# Fitting a minibinder to a YdhG-like protein

How do you cover an oily patch ringed with charges? Hydrophobic side chains gain from leaving water, while charged ones pay for it unless they find a partner. Our target, a YdhG-like domain-containing protein, poses this problem to a 93-residue minibinder. All structures and binding effects here are computed predictions, not laboratory findings.

The target: MKFFIRKAMVKHRKFQCRKVQEKFENYPQSIKPRLLFLREFIFKVASQTAGVGDIEETLKWGEPSYVTSQTKSGSTIRIDWKKSTPNQYYIYFNCKTTLVDTFKEIYDDLFTYGGNRSLIFQKDDKLPVDELSDCIAMALTYHLTKKRR

The starting binder: MAMDFEAELRELDPETRAEVRALFPDLDDPDDFIGQFVAVQLIEGLLAEGAAGEYDEDELLKKARERTRVFDSEEMRRIVLRAVERYFRENPR

Predicted structure:
């Protein structure tokens, strides 16, 4: 039985929004694979995390954004790059949450942080994928687990 | 380790798995790790839609071409298309 194939049939992995697809198509080749990875990784973590449900992919302020619209379980995740720092890419969390402060407490200098709003990656860094999975899961369940301090 | 990526790779048909591994052979290299991860997620998503029975082979190949347009690698694109073709060959309607 190919139950796992049917479970993965949820269409959240295709681009749901033409403008988001165009944004990804227009990223420079030097950084595009990294942002595509973050996108797929967010959907993967969401599918493996109880209570999250389907993710809405949309554009907010020109940035690909991942929203728990169905369940409202978490806080919005955004990803992007900046032309001024072309070898870096970013995952953003709502600055009104305690997420990045929590990540700093747990992971210390394993990540590089942008204030209280982001994790910053260099293009050539090996990603700490287990720890990143935890960060994403915490964001996607923020309203279910916000008493973790 | 919490991400059981090897199990997902093993769920692909053997020919597709071999092609993905050949294009991205060194998982200690970030480029290869990311390439394998993205390829596997894309292929699994497409094959799940095929398994749902909503699309015939021509329709799913059209979707695969649209979704691989974002990639700059022609070999990645061919791997994805061949994976769809293998699926329908092994699971005729």
């Amino acid at each position: 039985m190919k139950f796992f194939i049917r479970k993965a049939m949820v269409k959240h992995r295709k681009f749901q929004c033409r403008k988001v697809q165009e944004k990804f198509e227009n990223y420079p080749q030097s950084i595009k694979p990294r942002l595509l990875f973050l996108r797929e990784f967010i959907f993967k973590v969401a599918s493996q995390t109880a209570g999250v449900g389907d993710i809405e992919e949309t554009l907010k302020w020109g940035e690909p954004s991942y929203v728990t619209s169905q369940t409202k379980s978490g806080s919005t995740i955004r990803i992007d790059w900046k032309k001024s720092t072309p070898n870096q890419y970013y995952i953003y969390f709502n600055c009104k949450t305690t997420l990045v402060d929590t990540f700093k407490e747990i992971y210390d200098d394993l990540f590089t942080y942008g204030g209280n709003r982001s994790l910053i990656f260099q293009k050539d860094d090996k990603l700490p994928v287990d720890e990143l999975s935890d960060c994403i899961a915490m964001a996607l369940t923020y309203h279910l687990t916000k008493k973790r301090r | 380790m919490a991400m059981d990526f090897e199990a997902e790779l093993r769920e692909l048909d053997p020919e597709t798995r071999a092609e993905v591994r050949a294009l991205f052979p060194d998982l200690d290299d970030p480029d290869d790790f990311i390439g394998q991860f993205v390829a596997v997620q894309l292929i699994e998503g497409l094959l799940a839609e095929g398994a749902a029975g909503e699309y015939d082979e021509d329709e799913l190949l059209k979707k695969a071409r649209e979704r691989t347009r974002v990639f700059d690698s022609e070999e990645m694109r061919r791997i994805v298309l061949r994976a769809v073709e293998r699926y329908f060959r092994e699971n005729p309607r």

The binder's third helix lies across target Phe37 and Phe41, with target Arg34, Glu40 and Lys44 alongside. Its fourth helix reaches target Glu25 and Leu36. Each round makes two substitutions in the parent sequence, the best binder so far.

## Helices 3 and 4

Round 1 combines Leu42Phe and Arg67Gln. The leucine has no lasting target contact, and the arginine grazes target Lys14. The modelled interface improves greatly, and both substitutions enter the parent sequence.

Binder Gln67 rests against target Lys14 and Phe15, hydrogen bonding to the latter's backbone, while binder Phe42 brushes target Phe15 and Glu40. Nearby, binder Val70 trades target Phe24 for Phe15, and binder Glu66 gains a backbone hydrogen bond with target Gln21, although binder Asp28 loses its salt bridge to target Lys126. A neutral amide probably suits the neighboring lysine better than another positive charge does, but we cannot divide the credit between the substitutions.

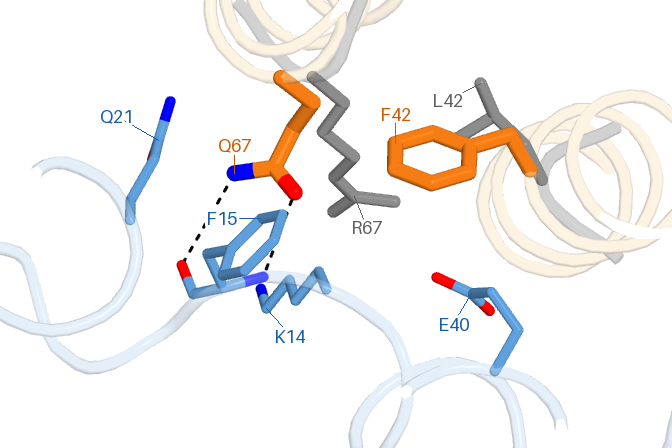
Leu42Phe and Arg67Gln, with old side chains gray, new ones orange, and target Lys14, Phe15, Gln21 and Glu40 blue. Here and below, any dashes link polar atoms that lie close in one sampled model; the text follows the consensus of the predictions, so the two can differ.

## Around target Lys44

Round 2 pairs Glu8Asp with Arg17Gln. The glutamate, in helix 1, forms a salt bridge with target Lys44, while the arginine, in helix 2, has no regular target partner. Predicted affinity is far lower, and no reliable binding pose emerges. Aspartate keeps the charge with less reach, but this pair cannot tell us whether that matters.

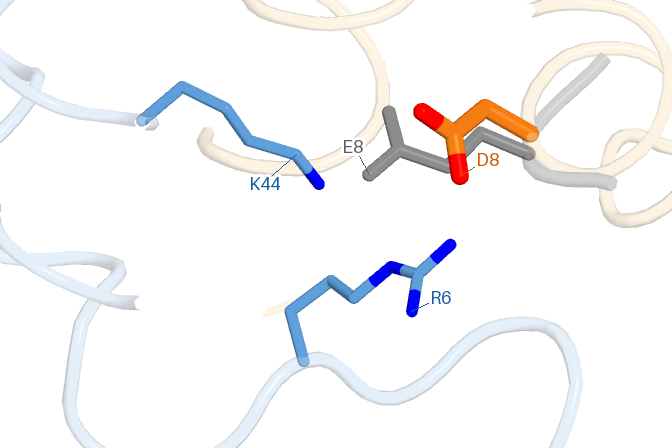
Glu8Asp overlaid on the parent pose, beside target Arg6 and Lys44.

In round 3, Glu8Asp shortens the same bridging side chain, and Lys62Glu reverses a helix 4 charge that makes no sustained target contact. The variant is a much poorer predicted binder. Its placement is uncertain, so contacts offer no explanation.

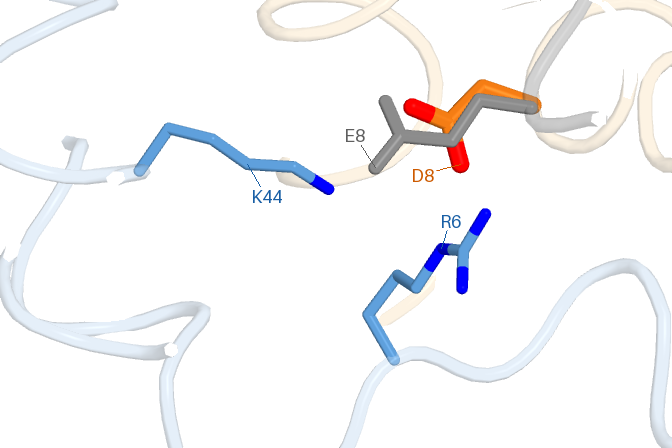
Target Arg6 and Lys44, with Glu8Asp superimposed on the parent pose.

Round 4 brings Phe37Tyr and Phe42Lys. Binder Phe37 nestles among target Phe37, Glu40, Phe41 and Lys44, while binder Phe42 skims target Phe15 and Glu40. The pair is predicted to be very harmful, leaving no dependable pose. Burying a hydroxyl or a new charge could be costly.

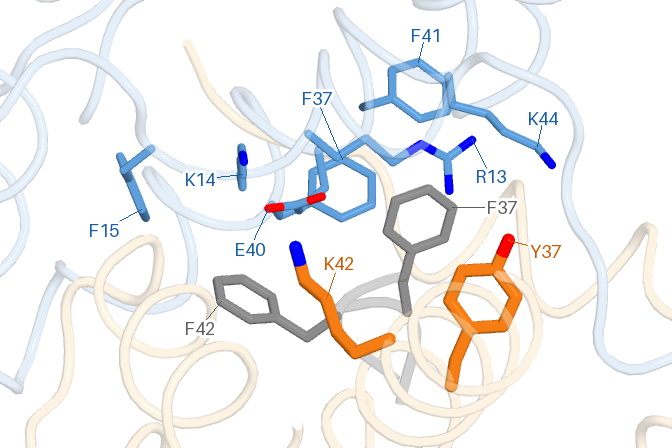
Phe37Tyr and Phe42Lys laid onto the parent pose, near target Phe15, Phe37, Glu40, Phe41 and Lys44.

Round 5 joins Glu8Asp, at the bridge to target Lys44, with Glu44Arg, whose original glutamate lightly touches target Val10 and Arg13. The modelled interface deteriorates sharply. The binder sits differently, with its Asp8 hydrogen bonding to target His12 and its Arg44 finding no steady partner. Repulsion from target Arg13 may disfavor the original arrangement.

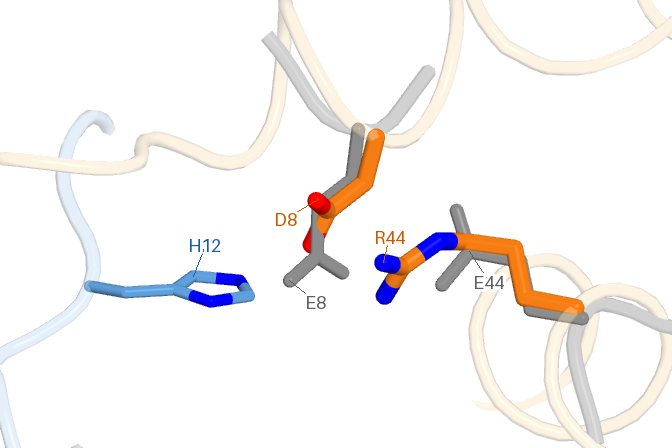
Glu8Asp and Glu44Arg with target His12, the parent overlaid on the variant's pose.

## The hydrophobic center and flanking loops

Round 6 tries Val38Met and Asp72His. The valine lies against target Leu36 and Phe37. The aspartate, in the loop after helix 4, touches target Gln29 and pairs with target Lys32. Predicted affinity is much lower, with no settled pose. Crowding by methionine and loss of the negative charge are both plausible causes.

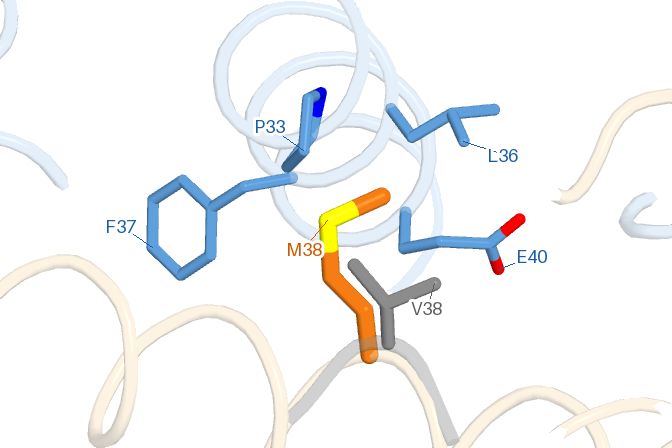
Val38Met laid onto the parent pose, among target Pro33, Leu36, Phe37 and Glu40.

In round 7, Met3Phe replaces a loop residue touching target Phe41, Lys44 and Gln48, and Asp72Pro replaces the partner of target Lys32. We get a far poorer predicted binder that cannot be placed reliably. The rigid ring may fit less well than flexible methionine, and proline both removes a charge and constrains the backbone.

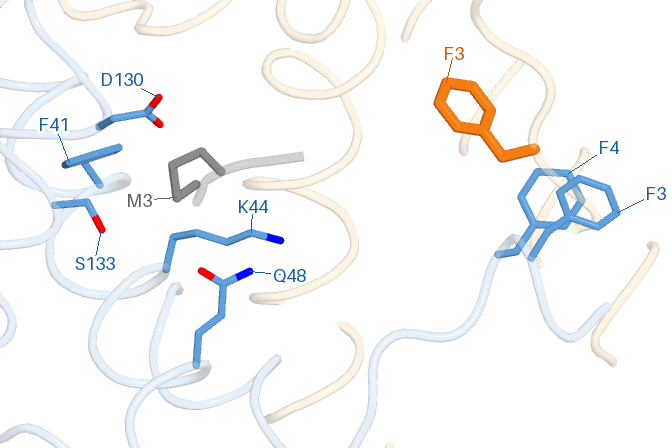
Met3Phe overlaid on the parent pose, near target Phe41, Lys44 and Gln48.

Round 8 combines Asp31Ala and Asp72Pro, where the aspartates bridge to target Arg34 and Lys32 respectively. Together they are predicted to be strongly harmful. The pose becomes uncertain, perhaps because these charge pairs help orient the binder.

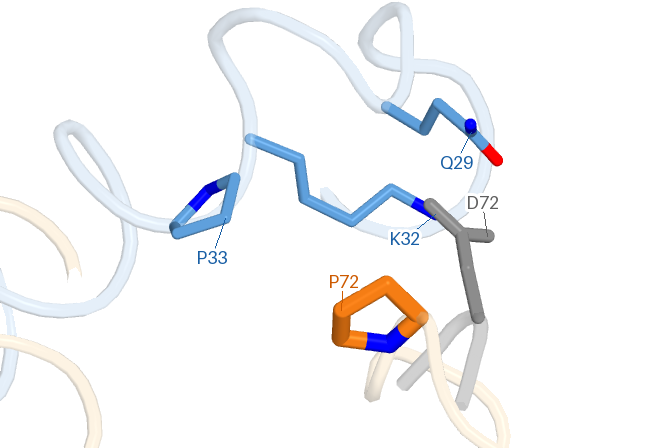
Asp72Pro superimposed on the parent pose, beside target Gln29, Lys32 and Pro33.

Round 9 makes Asp13Ser, at a loop position without lasting target contact, and Ile34Leu, where isoleucine fits against target Pro33, Arg34 and Phe37. The modelled interface deteriorates severely, and no clear pose remains. Leucine is just as large but branches differently, so shape may matter here, though the serine could also contribute.

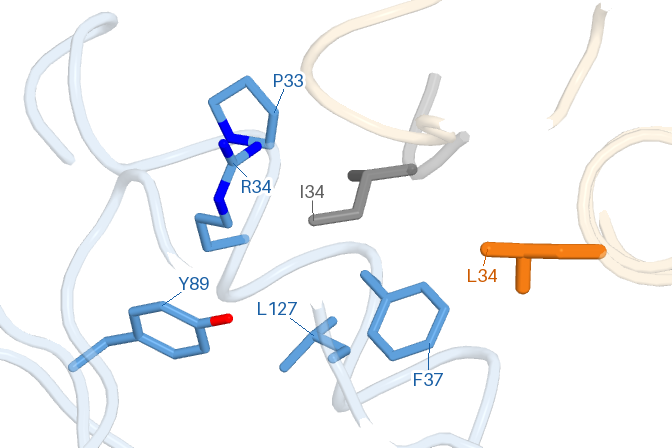
Ile34Leu laid onto the parent pose, facing target Pro33, Arg34 and Phe37.

## The edge near target Lys14

Round 10 places Leu47Asp and Glu49Asp in helix 3. The leucine has no consistent target contact, and the glutamate leans on target Lys14. Predicted affinity is far lower, and the placement is unresolved. Aspartate is a poor helix former, so two of them may destabilize the main binding helix.

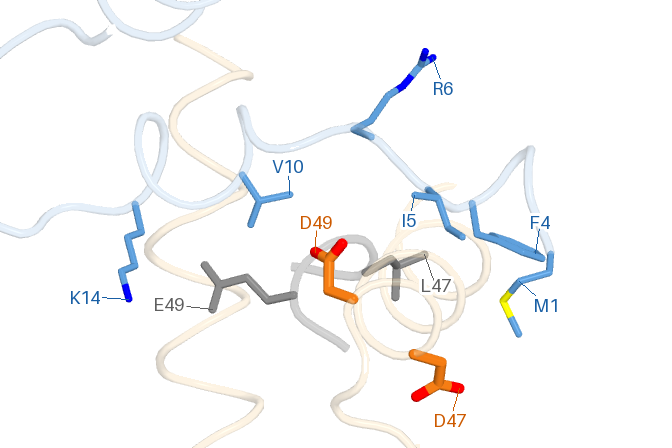
Leu47Asp and Glu49Asp overlaid on the parent pose, near target Phe4, Val10 and Lys14.

In round 11, Glu49Ile and Tyr87Ile replace residues that rest on target Lys14 and Phe4 respectively. This is a much poorer predicted binder, without a trustworthy pose. Isoleucine offers neither an acid for the lysine nor a ring for the phenylalanine, and either loss might matter.

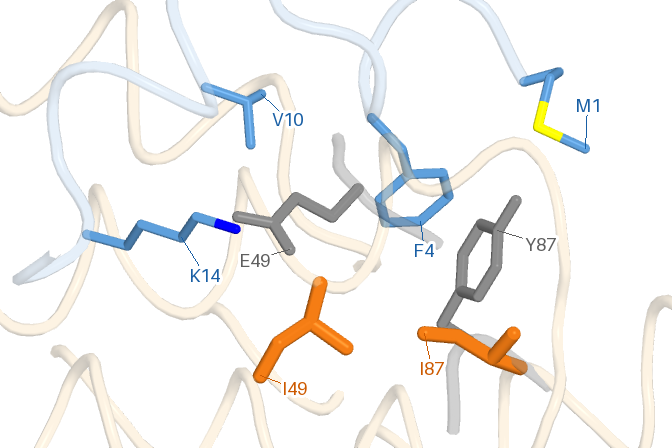
Glu49Ile and Tyr87Ile laid onto the parent pose, with target Phe4 and Lys14.

Round 12 pairs Glu8Asp, at the bridge to target Lys44, with Lys63Val, where a helix 4 lysine sits near the like charge of target Lys14. Predicted affinity is higher, and both substitutions join the parent sequence.

Binder Asp8 keeps the salt bridge, and binder Val63 just reaches target Lys14. Relief of repulsion is a likely contributor, though Lys63Val is never tested alone. Aspartate can evidently serve at position 8, which suggests that its companions matter in rounds 2, 3 and 5.

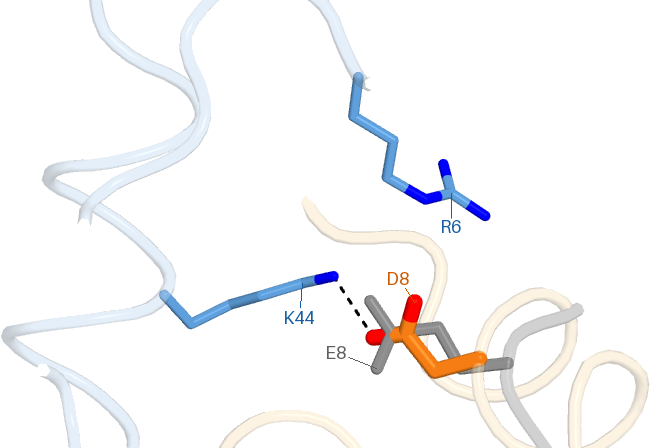
Glu8Asp beside target Arg6 and Lys44.

## The face of helix 3 and its polar border

Round 13 introduces Ile34Glu and Phe37Gln, replacing two side chains that both press against target Phe37. The modelled interface deteriorates greatly, with no convincing pose. Polar groups probably make a poor cover for that aromatic ring.

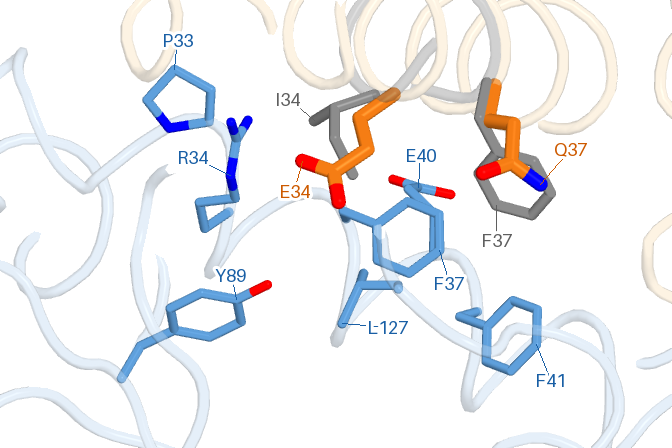
Ile34Glu and Phe37Gln overlaid on the parent pose, near target Pro33, Arg34, Phe37 and Phe41.

Round 14 tests Ile34Ala, at the contact with target Pro33, Arg34 and Phe37, alongside Gly53Ser, at a loop position lacking a steady target partner. The combination is predicted to be very harmful, and the pose is uncertain. Alanine may leave a gap, although replacing glycine could also strain the loop.

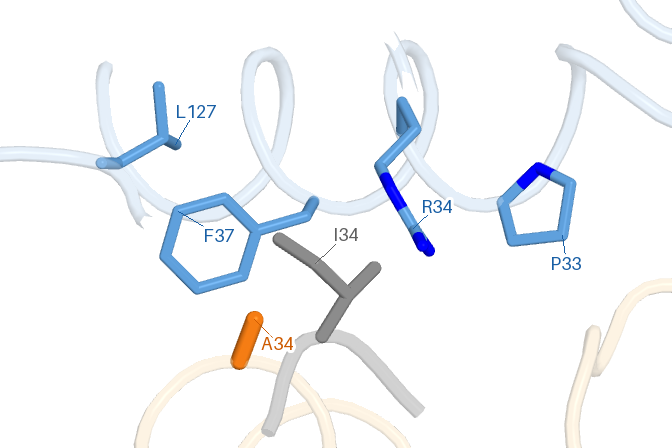
Ile34Ala with target Pro33, Arg34, Phe37 and Leu127.

In round 15 we have Tyr55Arg and Asp72Lys. The loop tyrosine grazes target Lys14, and the aspartate pairs with target Lys32. Predicted affinity is much lower. The binder adopts another pose, in which its Lys72 touches target Asp124 and its Arg55 has no stable contact. Positive charges facing target lysines plausibly disfavor the parent's pose.

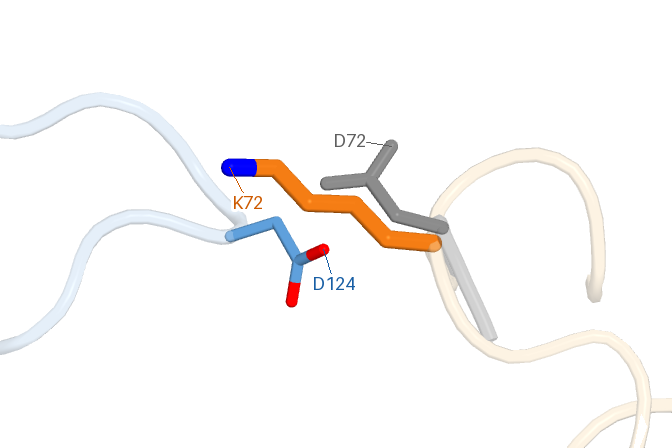
Asp72Lys beside target Asp124, the parent overlaid on the variant's pose.

Round 16 combines Val38Ala with Phe42Leu. The valine contacts target Leu36, Phe37 and Glu40, while the phenylalanine only brushes target Phe15 and Glu40. The result is a far poorer predicted binder with no well-defined placement. Because the starting binder docks with leucine at 42, lost valine packing is the likelier cause, though it is not isolated.

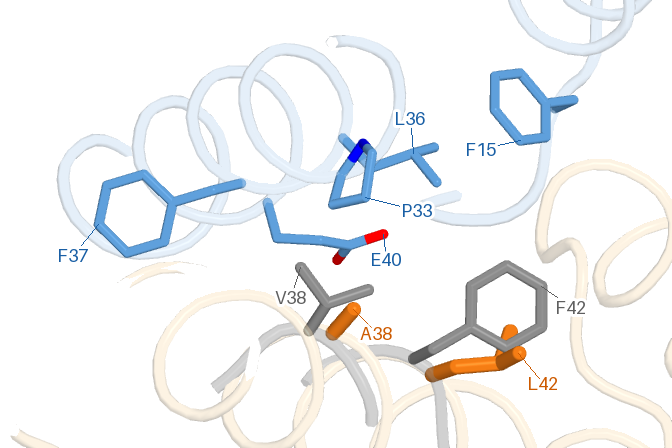
Val38Ala and Phe42Leu laid onto the parent pose, near target Phe15, Leu36, Phe37 and Glu40.

Round 17 makes Phe37Ile and Gln67Asp. The ring sits against target Phe37, Glu40, Phe41 and Lys44, and the glutamine hydrogen bonds to the backbone of target Phe15. The modelled interface deteriorates sharply, leaving the pose in doubt. Isoleucine may cover too little surface, while aspartate is shorter than glutamine and lacks its hydrogen bond donor.

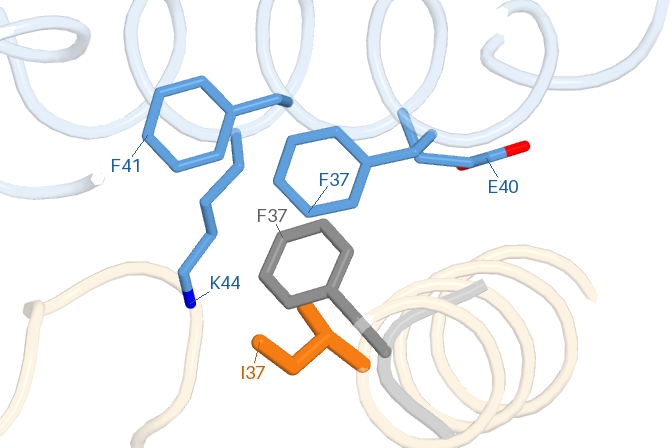
Phe37Ile overlaid on the parent pose, among target Phe37, Glu40, Phe41 and Lys44.

## The whole interface

The best design comes from round 12 and carries Glu8Asp, Leu42Phe, Lys63Val and Arg67Gln. It is a far better predicted binder than the start, with a confidently modelled interface.

Its sequence: MAMDFEADLRELDPETRAEVRALFPDLDDPDDFIGQFVAVQFIEGLLAEGAAGEYDEDELLKVAREQTRVFDSEEMRRIVLRAVERYFRENPR

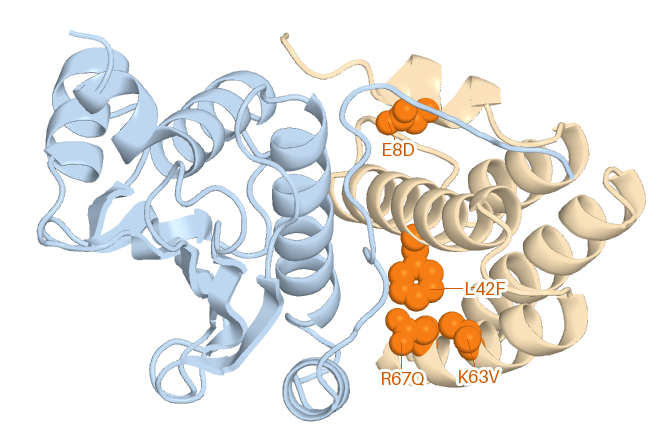
The final complex, with the target pale blue, the binder pale orange, and side chains that differ from the start as orange spheres.

So what does this target want? The predictions favor a hydrophobic helix face, with binder Phe33, Ile34, Phe37 and Val38 surrounding target Phe37. Binder Met3 extends that cover to target Phe41, and binder Val70 and Phe71 extend it to target Leu36.

Around this center, they favor acids at binder positions 8, 31 and 72, facing target Lys44, Arg34 and Lys32, and an arginine at 69 facing target Glu25. Near target Lys14 and Phe15, the preferred binder residues are neutral: phenylalanine at 42, valine at 63 and a hydrogen bonding glutamine at 67.

Since substitutions come in pairs, advice on any single position remains an inference. Still, the predictions argue against shrinking or reshaping the central side chains, making them polar, removing the acid at 72, or placing positive charge beside the target's lysines and arginines.